The surface covered by this nanobody was mostly helical, with some loop, and mixed aromatic and aliphatic side chains with polar and charged ones. It belonged to a co-chaperone DjlA N-terminal domain-containing protein from Robertkochia, possibly represented here by a single domain. All structures and effects on binding below came from computational prediction, and none was measured in a laboratory.

Target sequence: MDGDQMSKNNMTTIKVSPLCGLDEQEAIMCLAYIIMGTHNFTPEEINSYQAMARKFCSAELDLMKCQDKFHDMLRDHKNEKIIKDCIQVIREKYRETVFAWLVDGVAADDHYTYDEEDYIILIRDEIGMSKERANLIMDVMTIKNKKYKSLSRKES

Starting nanobody: QVQLVESGGGLVQAGGSLRLSCAASGFSISLFEMGWYRQAPGKEREFVAAIYPTGGKTYYADSVKGRFTISRDNAKNTVYLQMNSLKPEDTAVYYCAVGLNVYRSGGSGYGYWGQGTQVTVSS

This is the structural model for those sequences.
Amino acid sequence: MDGDQMSKNNMTTIKVSPLCGLDEQEAIMCLAYIIMGTHNFTPEEINSYQAMARKFCSAELDLMKCQDKFHDMLRDHKNEKIIKDCIQVIREKYRETVFAWLVDGVAADDHYTYDEEDYIILIRDEIGMSKERANLIMDVMTIKNKKYKSLSRKES
Amino acid sequence: QVQLVESGGGLVQAGGSLRLSCAASGFSISLFEMGWYRQAPGKEREFVAAIYPTGGKTYYADSVKGRFTISRDNAKNTVYLQMNSLKPEDTAVYYCAVGLNVYRSGGSGYGYWGQGTQVTVSS
């Protein structure tokens, strides 16, 4: 939650997304849940999701209750509408950072599913990122996530 | 390391009961919806049951509704499936899963699964 709250005369102390009513932290984690959970979560996606929670969430956010809320939203709305809604509440200066974390999370599996690619493209377009810049970020994550196989060590 | 281990399967006569367990390690299930799928020989893996992270809501395939109960114990990092009034058509390998794509088009059963536990219901 941003500590710079809305004016009391506007009657809201928390900025929320217009469709789903998510604040920024909830919106970031909702995006992560949709992208990484397009299918059943893999071990790498579970780890990435938890890493995003450590990066973006204050200690006061009750992520377990957020997850119940996300599941209700996923029943009520198409994923694409939820994604567009979430992006609206993420401050512009953090949108690229969030995009990079989402790409890193799905790239950890060495493989994008058809649906993950479509969602990444949708997010790229919604935040106004060029294809070239998005591809550079994806390339860096592929390089960063290359599996390392240590050489055998001989005993002395 | 993230791991799911199913147990509690076996051979049971029609009308009988079994309780499956899914023990998770390497992560906390409290942040995730958990679910059960099953796969009979020569068939696609199908949804059985799901439970919200808090346990507040549960969902069941029509074929098992009223007979199966999913539950979770987040403190023990474990999910359960109580199966009552078992039928021969319930015979399958049962898999535990983290998160579910069952409610959205495009679901394929792709993702991480435990090794499964065999349930065989004799007539």

Residues are numbered sequentially along each chain, without an antibody numbering scheme. Mutations always refer to the binder, and each variant was compared with the parent, the best design up to that point.

At the start, binder F27, L31 and F32 in CDR1 lay against a hydrophobic stretch made of target F41, I46, Y49 and L63. CDR2 met the more polar region around target D68, H71 and D72. CDR3 and the framework covered target H39 through I46.

The first variant, Y52L/T54Y in CDR2, ranked higher. Binder Y52 had rested against target D68 and H71 and hydrogen-bonded to D72, whereas leucine made no consistent contact. At position 54, tyrosine kept the threonine's packing against target M64, K65 and D68 but gave up its hydrogen bonds to D68.

The pose also shifted. Binder L31 gained a backbone hydrogen bond to target Q67, binder F32 reached target Q50, and binder L100 met target F41. Among the losses was the salt bridge between binder K57 and target D72. Better seating elsewhere may have outweighed the lost polar contacts, but neither mutation could be credited alone. This variant became the parent.

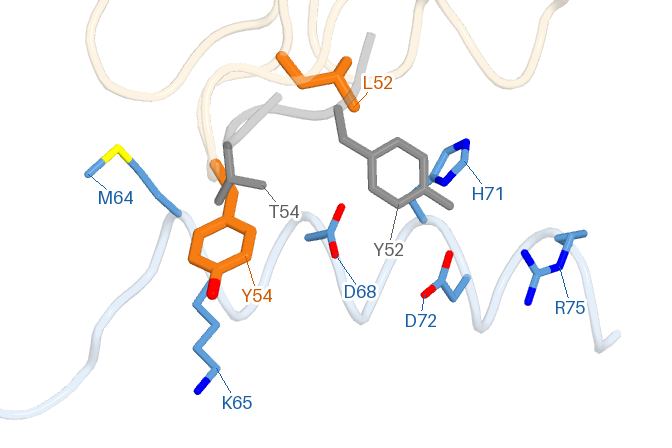
Y52L/T54Y beside target M64, K65, D68, H71 and D72, with old side chains in gray, new ones in orange and target residues in blue. Each close-up shows one of several predicted models, with close polar atoms joined by dashes; the text follows the consensus of the predictions, so the two can differ.

S28Q, in CDR1, was predicted to be neutral, and the parent stayed. Serine and glutamine both hydrogen-bonded to target Q50 through the binder's backbone, so the longer side chain apparently added nothing.

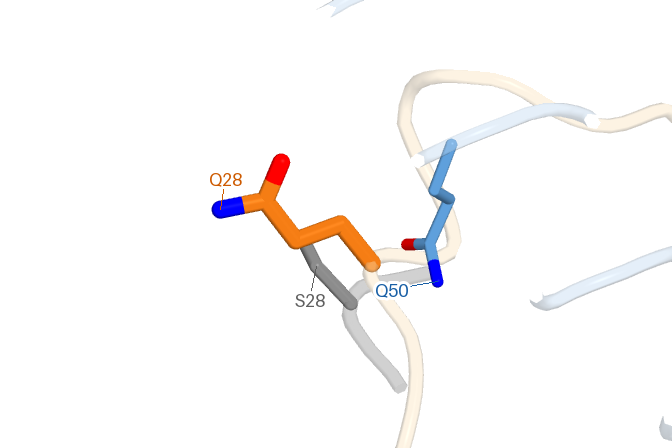
S28Q next to target Q50.

For N101L, in CDR3, the predicted effect was negative. The asparagine had leaned on target Y33, and leucine kept that contact while also reaching target G37 and L74. Touching more of the target was no advantage, perhaps because this site suited a bulky nonpolar group poorly.

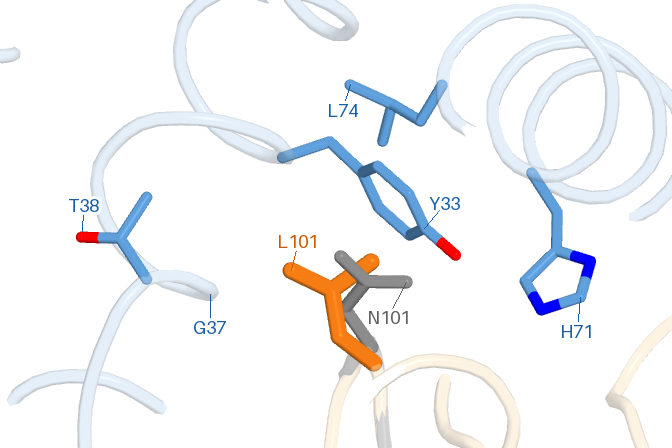
N101L among target Y33, G37, H71 and L74.

N101A ranked about level with the parent and was not kept. Alanine still touched target Y33 and added G37. Since a methyl group could stand in for it, the asparagine's amide was probably contributing little.

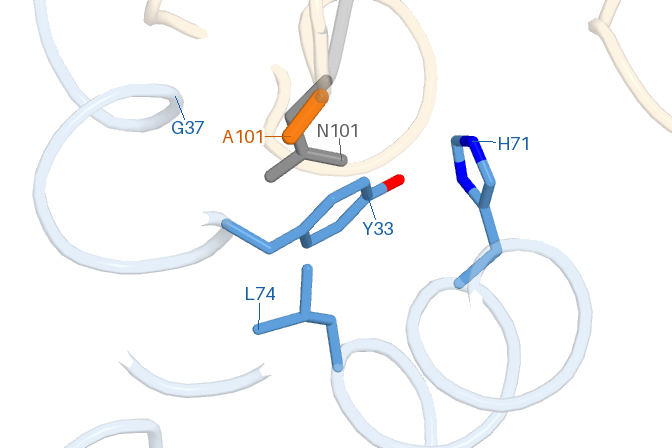
N101A with target Y33, G37, H71 and L74.

G99R, also in CDR3, was predicted to be strongly deleterious. The glycine had only grazed target F41, and with arginine the nanobody could not be placed with confidence. There may have been no room for a long side chain, or the loop may have needed glycine's backbone freedom.

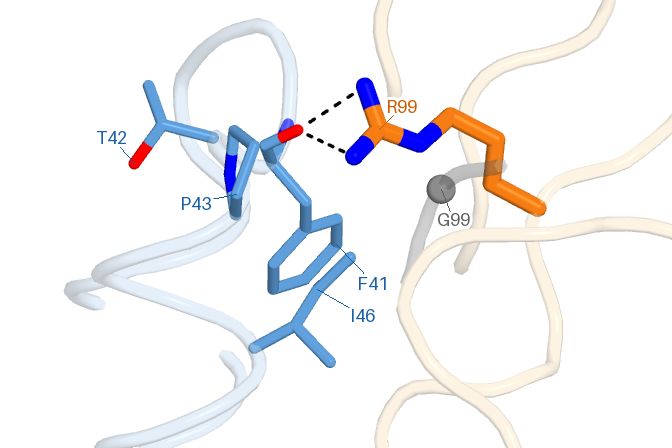
G99R near target F41, T42, P43 and I46.

The pair S30P/N101R ranked far lower. In CDR1, proline turned the serine's marginal contact with target M64 into proper packing. Arginine kept target Y33, reached L74 and hydrogen-bonded to the backbone of G37, while binder G26 gained a backbone hydrogen bond to target Q50. These gains did not explain the drop. A constrained CDR1 backbone or an ill-suited large cation could have been responsible.

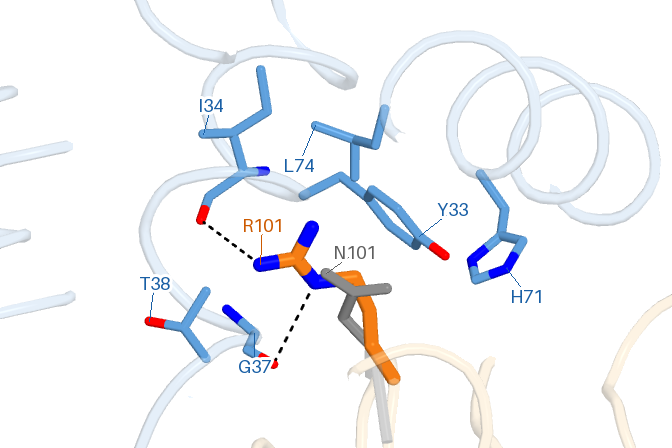
N101R among target Y33, G37, T38, H71 and L74.

With S28N, the predicted effect was negative. The backbone hydrogen bond to target Q50 disappeared, leaving only a faint contact. Glutamine had preserved that bond with the same amide group, so asparagine may have acted by altering the local backbone conformation.

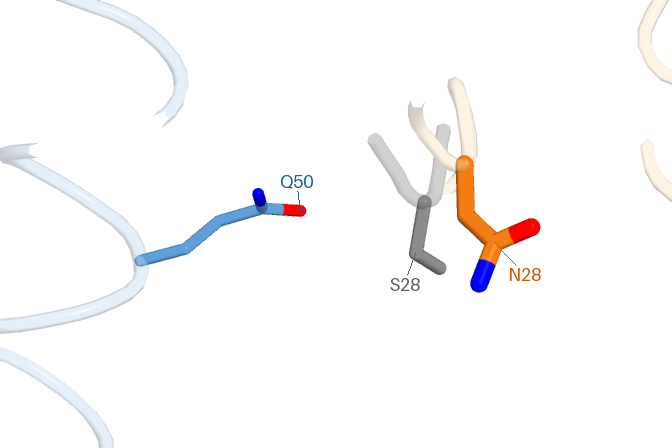
S28N beside target Q50.

N101V ranked below the parent. Valine contacted target Y33 just as asparagine had, so the contacts offered no explanation. Together with leucine and alanine, it suggested that nonpolar bulk beyond a methyl group was unwelcome here.

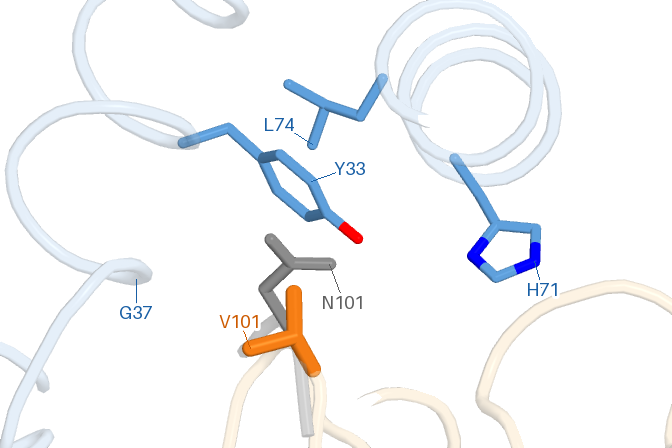
N101V facing target Y33, G37, H71 and L74.

The CDR1 mutation L31Q had a strongly negative predicted effect. Leucine had nestled against target L63 while its backbone hydrogen-bonded to target Q67, and the glutamine variant yielded no reliable binding pose. A polar amide was probably a poor replacement in this leucine-to-leucine contact.

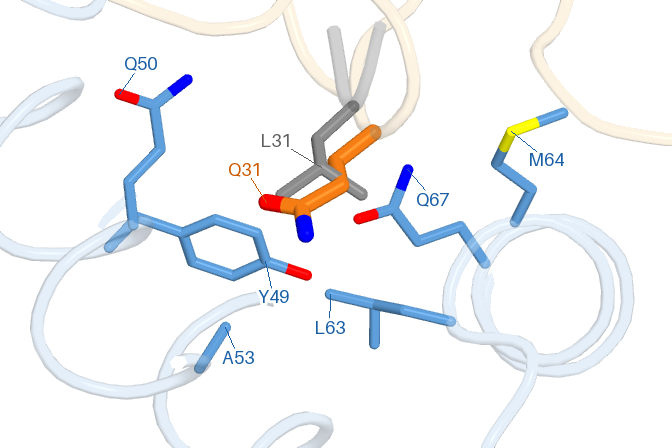
L31Q surrounded by target Y49, Q50, A53, L63, M64 and Q67.

S30R/G111Y was predicted to be highly deleterious. Arginine at position 30 merely brushed target M64, as serine had. In CDR3, the glycine's light contact with target F41 gave way to a tyrosine with no stable partner. Neither large side chain gained a foothold, and replacing glycine may have disturbed the loop, though the pair did not separate the two effects.

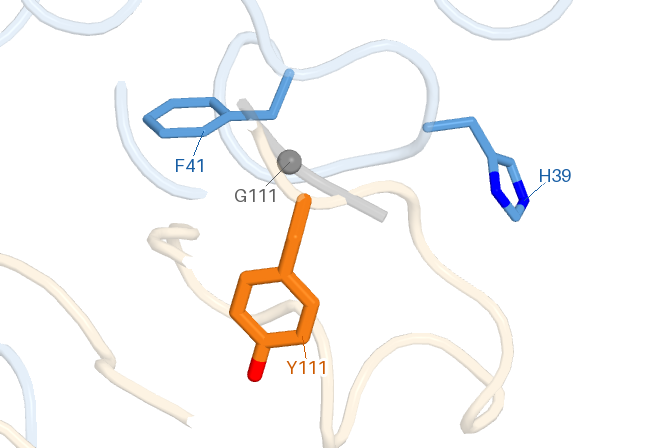
G111Y near target H39 and F41.

G26D/P53R ranked well below the parent. Binder G26 in CDR1 had sat at the edge of target N47, and P53 in CDR2 at the edge of target M64 and Q67. The variant had no trustworthy pose. Glycine and proline often set the shape of a loop, so either could have mattered more than its sparse contacts implied.

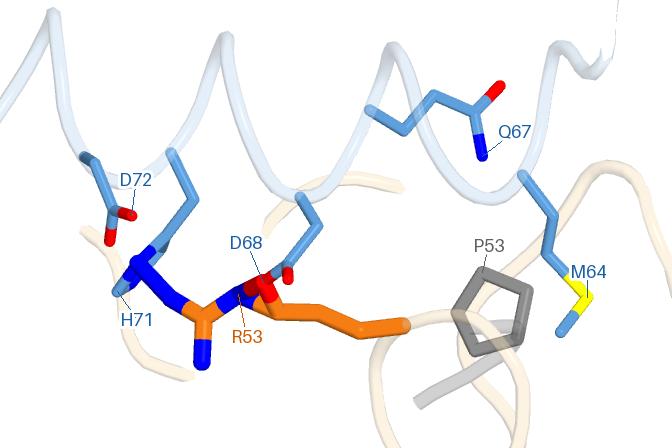
P53R with target M64, Q67, D68, H71 and D72.

For F32L/R104F, the predicted effect was sharply negative. Binder F32 had sat among target F41, I46, Y49 and Q50. Binder R104, in CDR3, had lain along target H71 and L74 and hydrogen-bonded to the L74 backbone. With the aromatic ring of one and the charge of the other gone, no dependable complex emerged, and either loss might have sufficed.

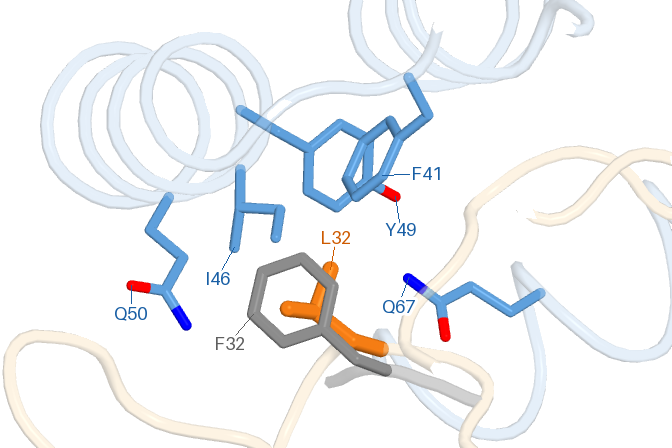
F32L amid target F41, I46, Y49, Q50 and Q67.

F32L/Y103R also ranked far lower and again left the pose uncertain. Binder Y103 in CDR3 had made no lasting target contact, which pointed toward the shared F32L. Leucine may have filled the space between target F41 and Y49 less well than a flat ring did, although F32L was never tried alone.

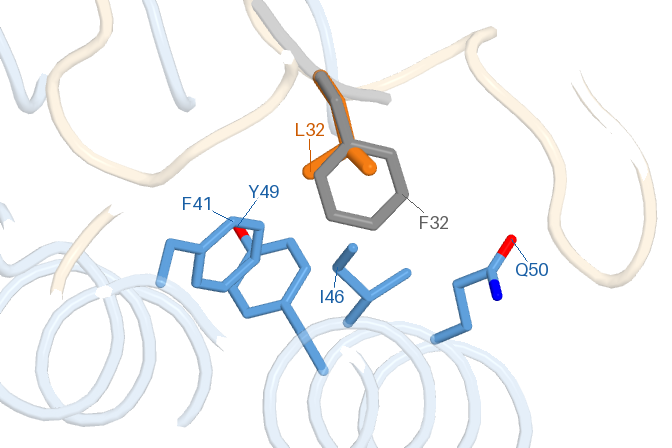
F32L, laid onto the parent's pose, with target F41, I46, Y49 and Q50.

N101D was predicted to be beneficial. Where asparagine had only rested on target Y33, aspartate lay against both Y33 and H71 and hydrogen-bonded to each. A carboxylate is about the size of the amide but is a stronger acceptor, well suited to a tyrosine hydroxyl and a histidine NH. This fitted the earlier results at 101, where none of the other side chains had made those bonds or raised the ranking. The variant became the new parent.

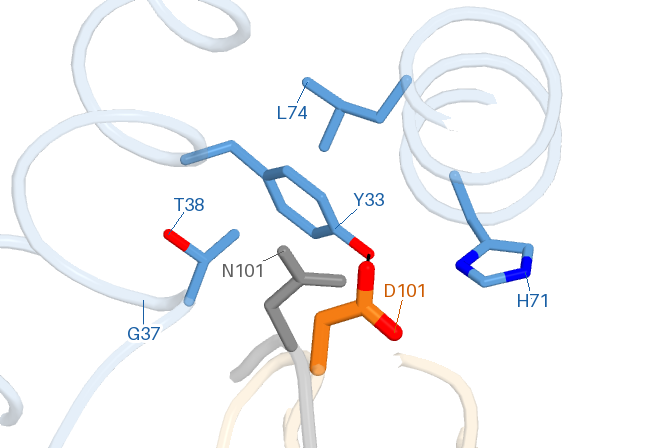
N101D with target Y33, G37, H71 and L74.

F27N/S28D, in CDR1, had a large negative predicted effect. Binder F27 had covered target I46, and the backbone of S28 had bonded to target Q50. No confident placement remained. Losing the hydrophobic cover was a plausible cause, but aspartate could also have disturbed position 28, as the similarly shaped asparagine seemed to.

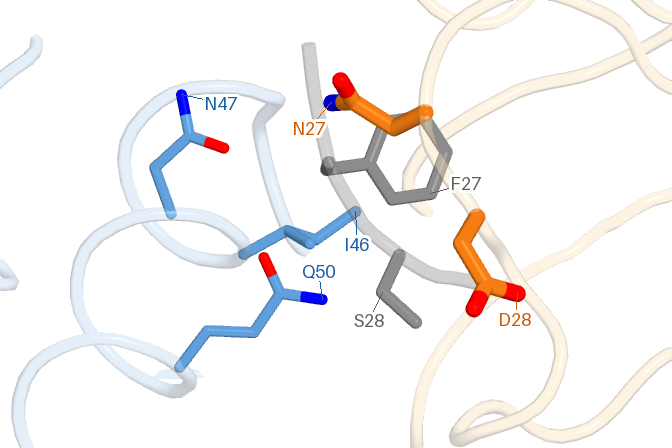
F27N/S28D beside target I46, N47 and Q50.

The best design overall carried Y52L/T54Y/N101D. It ranked far higher than the starting nanobody, and its predicted interface was moderately confident.

Final nanobody: QVQLVESGGGLVQAGGSLRLSCAASGFSISLFEMGWYRQAPGKEREFVAAILPYGGKTYYADSVKGRFTISRDNAKNTVYLQMNSLKPEDTAVYYCAVGLDVYRSGGSGYGYWGQGTQVTVSS

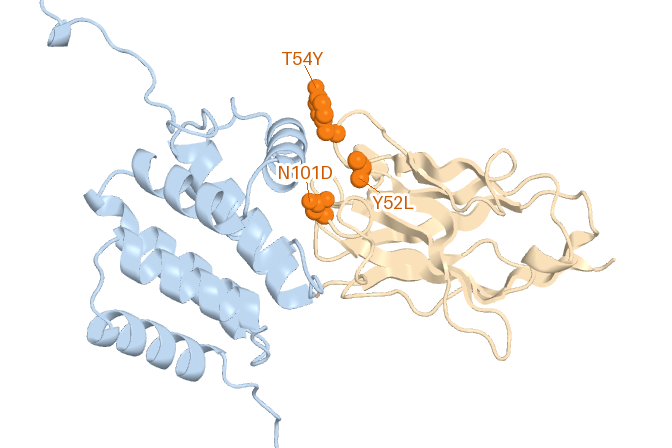
The whole final complex, with the target in pale blue, the binder in pale orange and side chains that differ from the start as orange spheres.

On this target, the predictions favored hydrophobic cover over F41, I46, Y49 and L63, supplied by binder F27, L31, F32, V98 and L100. L31 had the most direct support, since the evidence for keeping both phenylalanines came from paired mutations. Binder backbone hydrogen bonds from positions 28 and 31 to target Q50 and Q67 bordered this patch, with serine or glutamine acceptable at 28.

On the polar side, the predictions favored a short, acidic side chain at binder 101 to engage target Y33 and H71. In the final model, binder R104 formed a salt bridge with target D68, and binder Y54, introduced together with L52, lay over target M64, K65 and D68.

The predictions disfavored glutamine at binder 31, asparagine at 28, leucine or valine at 101, and arginine at 99. More tentatively, they argued against replacing the small loop residues G26, S30, P53 and G111, where light contact with the target did not prove to be room for improvement.